# Fitting a nanobody to a helix and strand of ribosomal protein L7ae

A surface where a helix lies beside a strand poses a mixed chemical problem. Hydrophobic side chains, charged side chains and polar backbone groups sit close together, and a binder that displaces water from one must accommodate its neighbours. The target here, the RNA-binding 50S ribosomal protein L7ae from Bacillota, presented such a surface to a nanobody.

Target sequence: MVSELKNGIKVIGLKQSQRAVADGRAKKAFVAKDAEKRVTENFLKLCAEQGVEIELVETMRELGEACEIEVSAAVAVALTEQALTGERPIK

Starting nanobody: EVQLVESGGGLVQPGGSLTLSCAASGFTVSTRQMAWYRQAPGKKRELVAFIITSGDAYYMDSVKGRFTISRDNAKNSVYLQMNSLRAEDTAVYYCAAAHPGEGRNSWGQGTLVTVSS

The two are predicted to dock like this:
């Protein structure tokens, strides 16, 4: 649910989201359906490889609004509670 | 305990078809992001297709139009229909299930698909 972006700690944008997923800090990833597939392809692969759930949002505008920013977003990630404490997730 | 058991692998000729199955236990497949990966000898494991909880399916370019991922909630299973098989599709195929909120997968042991004359 995109409500996790409104009420939680998040990172926004492709580079920050990729880093969060690669570092094991990601709880859930959000990807806009209208984002260019070439741009998001590696991110989707990384999420699936790491077991990070993906939720689709219809448009980049809607994702930006869910993140409470005044611009569109192609990708965002909700962070785990361990990321909030600086600890790595339990494997 | 989450368990995933793949089946349906075998030897098939180029141009042939094969259906892989992944039987899940310990969770309901519709509540999880599910994926198929494959690993060819000497190569790293690569994503093939995945289906998210909404039911939307995604495919890597190398398999689009030839492979279909689906799920059957009554059998608690996920399938990979493979058509128009090529030698390059030869690999061990793995089923994966995402753990909600943990950022990790559970994996099956894999099923071998060999595409050869």
């Amino acid at each position: 649910m995109v409500s996790e972006l409104k009420n939680g700690i998040k990172v926004i944008g492709l580079k920050q989201s990729q880093r969060a997923v690669a570092d094991g800090r990601a709880k859930k990833a959000f990807v806009a359906k209208d984002a260019e597939k070439r741009v998001t392809e590696n991110f989707l692969k990384l999420c699936a490889e790491q077991g990070v759930e993906i939720e689709l949002v219809e448009t980049m505008r809607e994702l930006g609004e869910a993140c409470e920013i005044e611009v569109s977003a192609a990708v965002a990630v909700a962070l785990t509670e361990q990321a909030l404490t600086g600890e790595r997730p339990i494997k | 305990e989450v368990q995933l058991v793949e089946s349906g692998g075998g030897l098939v000729q180029p141009g042939g078809s094969l259906t892989l199955s992944c039987a899940a236990s310990g969770f309901t497949v519709s509540t999880r992001q599910m994926a198929w990966y494959r690993q060819a000898p000497g190569k790293k494991r690569e994503l093939v297709a995945f289906i998210i909880t909404s039911g939307d399916a995604y495919y890597m370019d190398s398999v689009k139009g030839r492979f279909t991922i689906s799920r059957d909630n009554a059998k608690n299973s996920v399938y990979l229909q493979m058509n128009s098989l090529r030698a390059e599709d030869t690999a061990v195929y793995y089923c994966a299930a995402a753990h909600p909120g943990e950022g990790r997968n559970s994996w099956g042991q894999g099923t071998l698909v060999t595409v050869s004359s």

All structures and binding changes were computed predictions, not laboratory measurements. Residues are numbered sequentially along each chain, not by an antibody scheme.

At the start, the binder's Gln33, in the first binding loop (CDR1), hydrogen-bonded to the backbone of target Val52 and Ile54. In CDR2, Phe50 and Ile52 together covered target Leu44, Ile54 and Leu56. Framework residues met the target helix, and Arg104 in CDR3 formed a backbone hydrogen bond with target Gly51. Each mutant was built from the running best binder, and only improvements were carried forward.

## 1. Asp56 to Arg

Asp56, in CDR2, only grazed target Leu56. Arginine left the binder's predicted hold about as it was, so the starting design remained the running best. The new positive charge lay near target Lys37, and any repulsion was apparently small or offset.

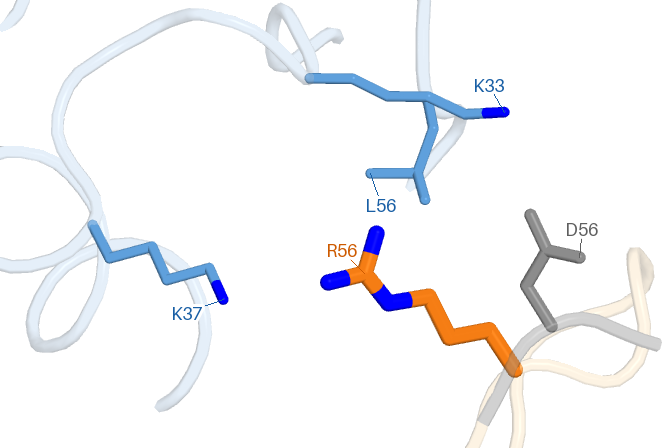
Asp56 to Arg, with the old side chain gray, the new one orange, and target Lys33, Lys37 and Leu56 blue. Only one of the repeated predictions is pictured each time, with dashes for its possible hydrogen bonds; the text counts only contacts that most of the models share.

## 2. Tyr58 to His and Gly103 to Asp

Tyr58 in CDR2 brushed target Leu56, while Gly103 in CDR3 lightly touched target Ala26 and Gln50 through Val52. The model said the pair weakened the interface. His58 hydrogen-bonded to target Glu41 and rested on Leu44, but Asp103 made only glancing contacts. An unpartnered carboxylate may have been costly, although neither substitution was tested alone.

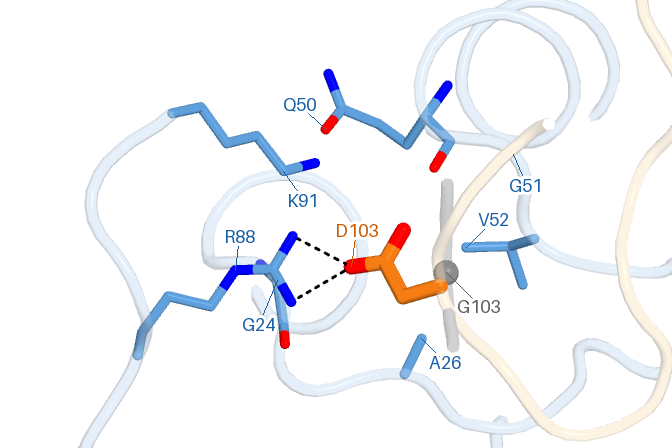
Gly103 to Asp, with target residues including Gly24, Ala26 and Gln50.

## 3. Tyr58 to Ile

Tyr58, at the fringe of target Leu56, was next changed alone. With isoleucine, the binder was predicted to grip about the same, and the substitution was not kept. Ile58 lay against target Leu44 and Leu56. That packing may have been offset elsewhere: binder Arg104 lost its backbone hydrogen bond, and binder Lys64 approached the like-charged target Lys37.

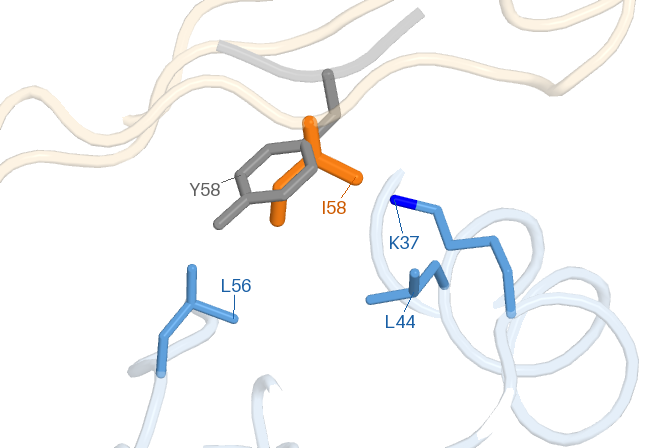
Tyr58 to Ile, with target Lys37, Leu44 and Leu56.

## 4. Ala98 to Trp

Ala98, in CDR3, made faint contact with target Gly51 and Glu53. With tryptophan, the binder was expected to bind far less tightly. It could not be placed reliably on the target, so no new contacts could be read. The indole ring probably needed more room than this position offered.

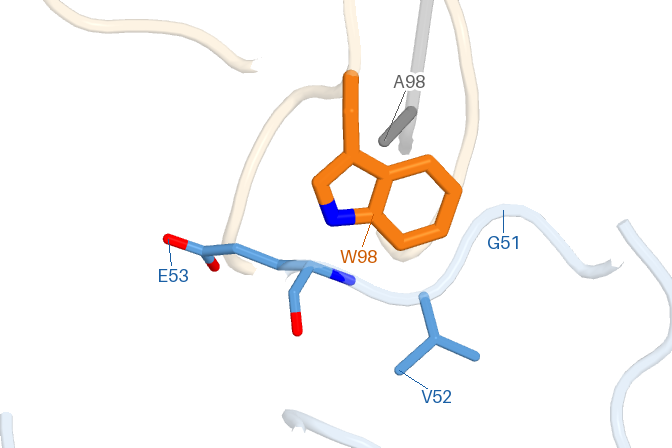
Ala98 to Trp, with target Gly51, Val52 and Glu53.

## 5. Gly103 to Ser

Gly103 skimmed target Ala26 and the end of the helix around Gln50. Serine made the predicted hold tighter, and this mutant became the running best. Ser103 sat against target Gly24 and hydrogen-bonded to the backbone of target Gln50. A small polar residue seemed well suited to this exposed backbone.

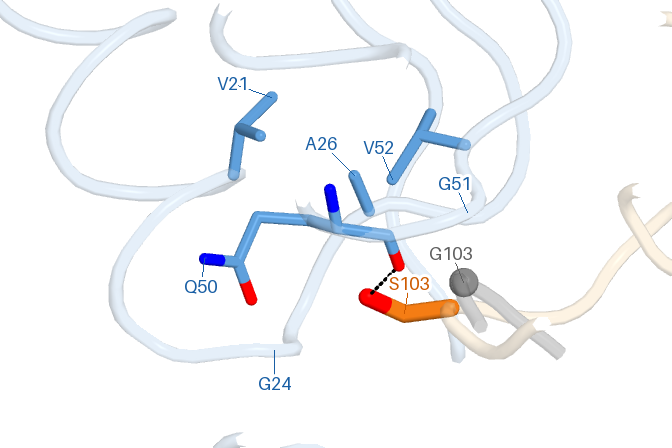
Gly103 to Ser, with target residues including Gly24, Ala26 and Gln50.

## 6. Phe50 to Trp and Tyr58 to Glu

In the running best, Phe50 contacted target Leu44, Lys45, Ala48 and Ile54, and Tyr58 now leaned on target Leu44. According to the model, the substitutions greatly weakened the interface. No trustworthy arrangement of the complex emerged. A larger ring could have crowded the hydrophobic patch, or a charge could have suited it poorly.

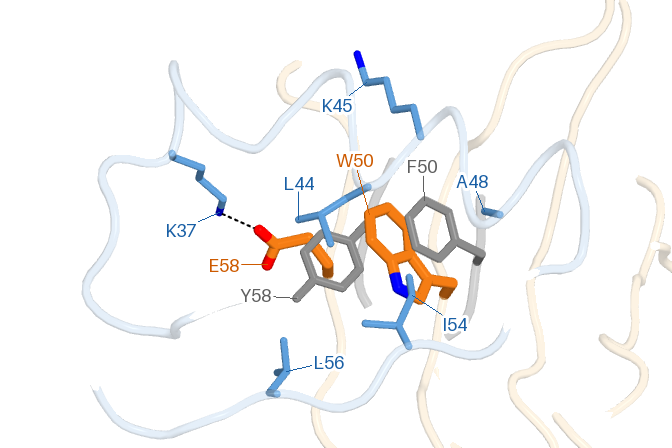
Phe50 to Trp and Tyr58 to Glu, with target residues including Leu44, Ala48 and Ile54.

## 7. Asp56 to Val and Asn105 to Leu

Asp56 scarcely reached target Leu56, and Asn105 in CDR3 brushed target Ala48, Glu49 and Gly51. With both replaced, the modelled binder gripped better, and the pair joined Ser103 in the running best. Val56 packed against target Leu56 and Leu105 against target Gly51. Binder Gln33 also gained contact with target Glu53, while binder Leu47 lost its packing against target Lys45. Nonpolar packing in place of loosely engaged polar groups plausibly helped, but the credit could not be divided.

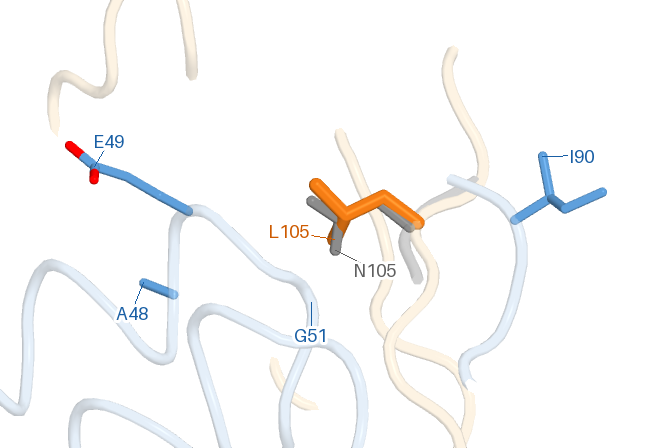
Asn105 to Leu, with target Ala48, Glu49, Gly51 and Ile90.

## 8. Ile52 to Val

The binder's Ile52 rested on Ile54 and Leu56 of the target strand. With valine, binding was expected to be less tight. The shorter side chain reached the same partners, so the contacts alone did not explain the loss. It may have filled the space less completely.

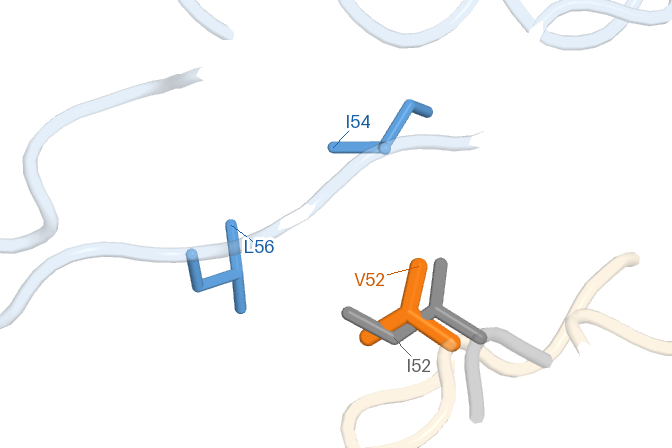
Ile52 to Val, with target Ile54 and Leu56.

## 9. Glu102 to Ile

Glu102, in CDR3, lightly touched target Ala26, Lys27, Gly51 and Val52. Isoleucine left the computed hold looser than that of the running best. Ile102 only grazed target Lys27 and Gly51, and binder Gln33 lost its packing against target Glu53. The glutamate may have supplied a loose attraction to that lysine.

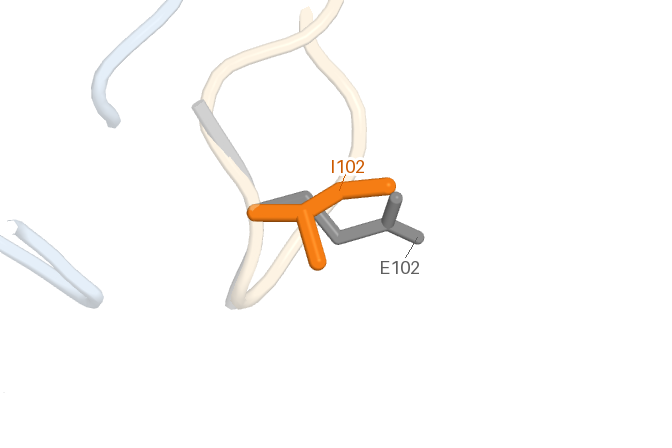
Glu102 to Ile, with no target residue near enough to be drawn.

## 10. Arg104 to Tyr

Arg104 by now had only marginal contact with target Gln50 and Gly51. The model indicated that tyrosine weakened the interface. The ring lay against Lys91, the target's last residue, but contact with a probably mobile chain end seemed a poor replacement for the arginine.

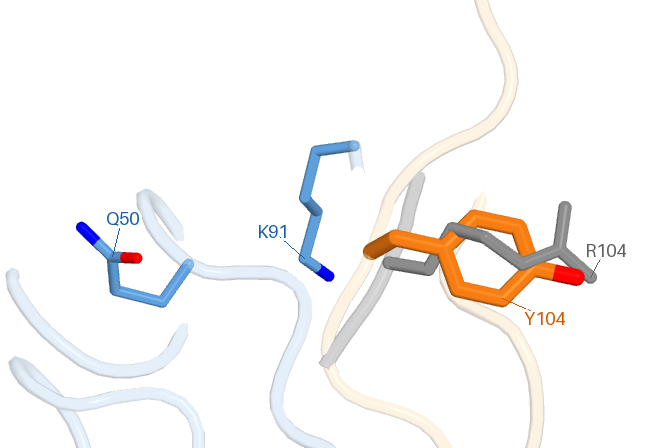
Arg104 to Tyr, with target Gln50 and Lys91.

## 11. Phe50 to Ser

Phe50 bridged the target's helix, at Leu44 and Ala48, and its strand, at Ile54. With serine, the predicted grip was far worse. The model found no dependable binding position. A small hydroxyl-bearing side chain presumably could not cover the hydrophobic surface that the phenyl ring had buried.

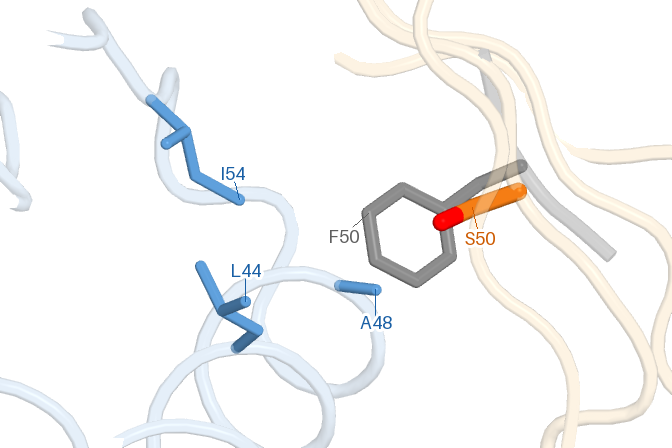
Phe50 to Ser, with target Leu44, Ala48 and Ile54.

## 12. Ile52 to Val and Tyr58 to Met

Ile52 covered target Ile54 and Leu56, and Tyr58 met target Leu44. This mutant was expected to bind much less tightly. Met58 reached target Leu44 and Leu56, and binder Tyr37 gained packing and a hydrogen bond to the backbone of target Glu49. However, binder Val52 hardly touched target Ile54, and binder Phe50 came off target Leu44. Since valine alone had cost less, methionine probably added to the disruption.

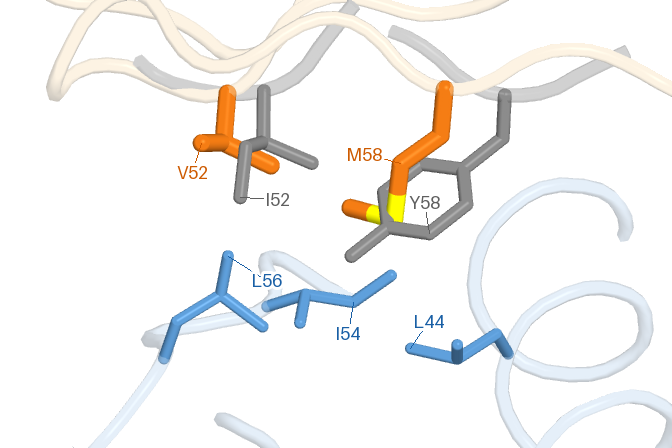
Ile52 to Val and Tyr58 to Met, with target Leu44, Ile54 and Leu56.

## 13. Glu102 to Tyr and Leu105 to Arg

Glu102 lay loosely by target Lys27 and its neighbours, while Leu105 rested on target Gly51. The pair left the predicted hold far looser. Tyr102 merely brushed target Ala26 and Gly51. Arg105 hydrogen-bonded to the backbone of target Glu49 and contacted Gln50 and Gly51. These added contacts did not explain the decline, though losing the acid while adding a positive charge may have contributed.

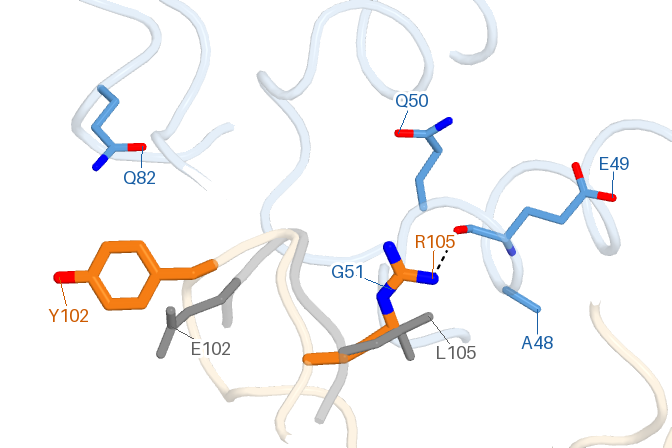
Glu102 to Tyr and Leu105 to Arg, with target Ala48 through Gly51 and Gln82.

## 14. Ser103 to Gly and Leu105 to Gln

Ser103 hydrogen-bonded to the backbone of target Gln50, and Leu105 covered target Gly51. The model said these substitutions weakened the interface. Gln105 kept the packing contact, but Gly103 lost the hydrogen bond. Mutant 5 suggested that removing serine accounted for some of the loss, leaving glutamine's share uncertain.

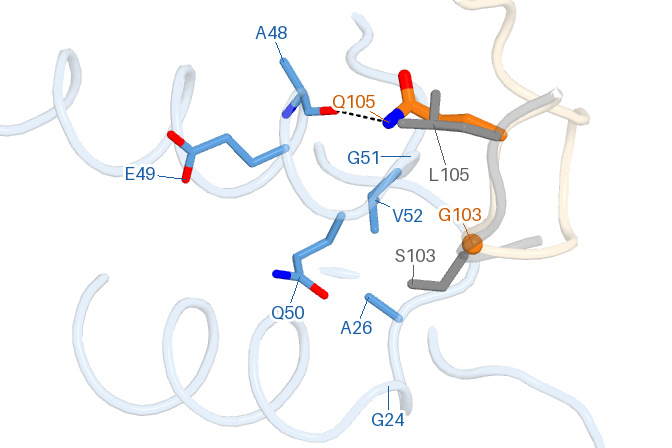
Ser103 to Gly and Leu105 to Gln, with target residues including Gly24, Gln50 and Gly51.

## 15. Arg104 to His

Arg104 skirted target Gln50 and Gly51. With histidine, the binder was predicted to grip worse. His104 made the same faint contacts, while binder Gln33 no longer packed against target Glu53. The shorter, mostly neutral side chain may have altered how the binder sat.

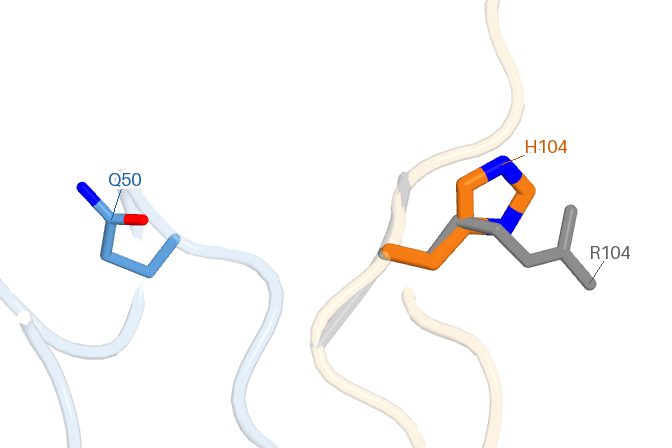
Arg104 to His, with target Gln50.

## 16. Arg104 to Gln

The same arginine, just touching target Gln50 and Gly51, was exchanged for a flexible, neutral amide. The binder was expected to bind less tightly. Local contacts were unchanged, and binder Gln33 again lost its packing against target Glu53. All three replacements suggested that arginine's length or charge mattered, though no salt bridge was seen.

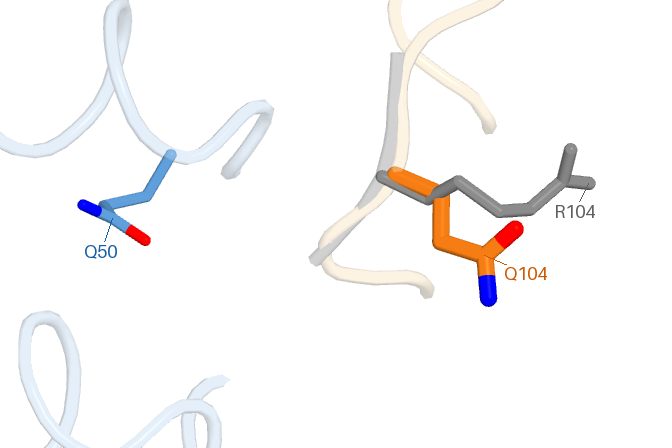
Arg104 to Gln, with target Gln50.

## 17. Thr53 to Ser

The binder's Thr53, in CDR2, grazed target Glu53. Serine left the predicted hold tighter and was carried into the running best. Ser53 touched target Glu53 and Ile54 only lightly, so the contacts offered little explanation. Removing a methyl group may have let the loop settle against the strand.

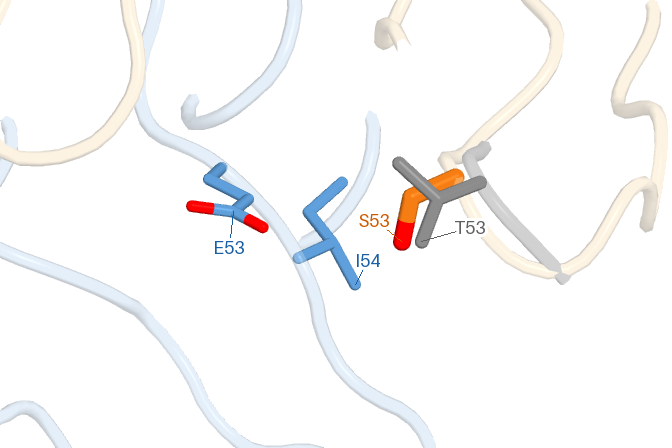
Thr53 to Ser, with target Glu53 and Ile54.

## 18. Tyr58 to Ile

Tyr58 lay against target Leu44 when isoleucine was tried again. The model said the substitution weakened the interface. Ile58 still met target Leu44, but lacked the packing against target Leu56 seen in mutant 3. The substitution had been neutral there, so its effect apparently depended on the surrounding binder residues.

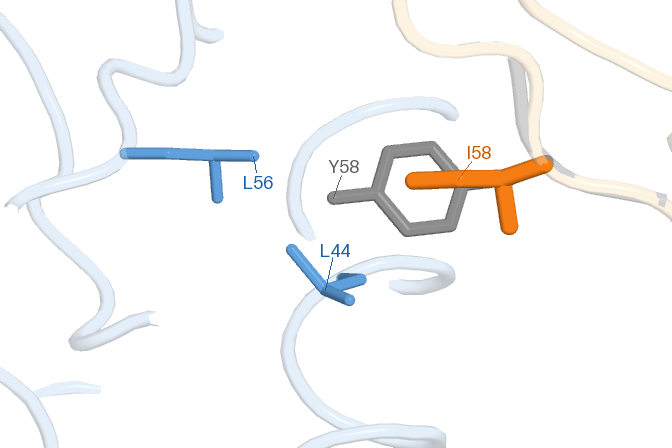
Tyr58 to Ile, with target Leu44 and Leu56.

## The resulting design and what the target favored

Mutant 17 was the overall best, carrying Thr53 to Ser, Asp56 to Val, Gly103 to Ser and Asn105 to Leu. It was predicted to bind far better than the start, with a confidently modelled interface.

Final nanobody: EVQLVESGGGLVQPGGSLTLSCAASGFTVSTRQMAWYRQAPGKKRELVAFIISSGVAYYMDSVKGRFTISRDNAKNSVYLQMNSLRAEDTAVYYCAAAHPGESRLSWGQGTLVTVSS

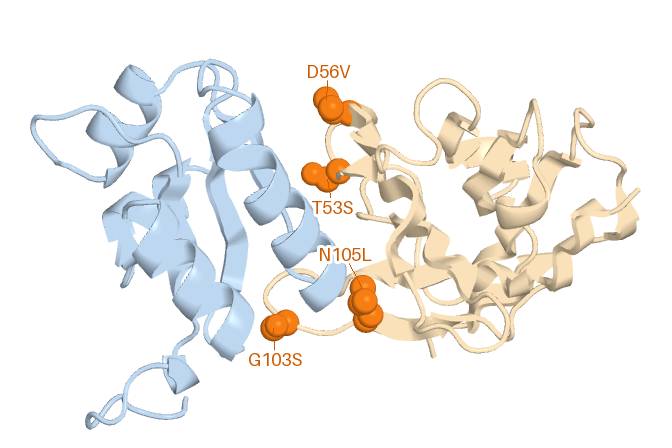
The final complex, with the target pale blue, the binder pale orange and side chains that differ from the start as orange spheres.

The predictions favored close-fitting hydrophobic cover over target Leu44, Ala48, Ile54 and Leu56. The binder's Phe50 and Ile52 supplied its centre, flanked by Val56 and Tyr58, with a small serine preferred at position 53. Binder Gln33 and Tyr37 hydrogen-bonded to target backbone, and binder Leu47 and Met60 lay along the helix, but these four were never varied.

Around target Gln50 and Gly51, the predictions favored a CDR3 with small Ala98, acidic Glu102, hydrogen-bonding Ser103, long, basic Arg104 and nonpolar Leu105, although Leu105 and Val56 were only introduced together. They argued against bulk at binder position 98, shrinking Phe50 or Ile52, and treating Glu102 or Arg104 as expendable because their contacts looked slight.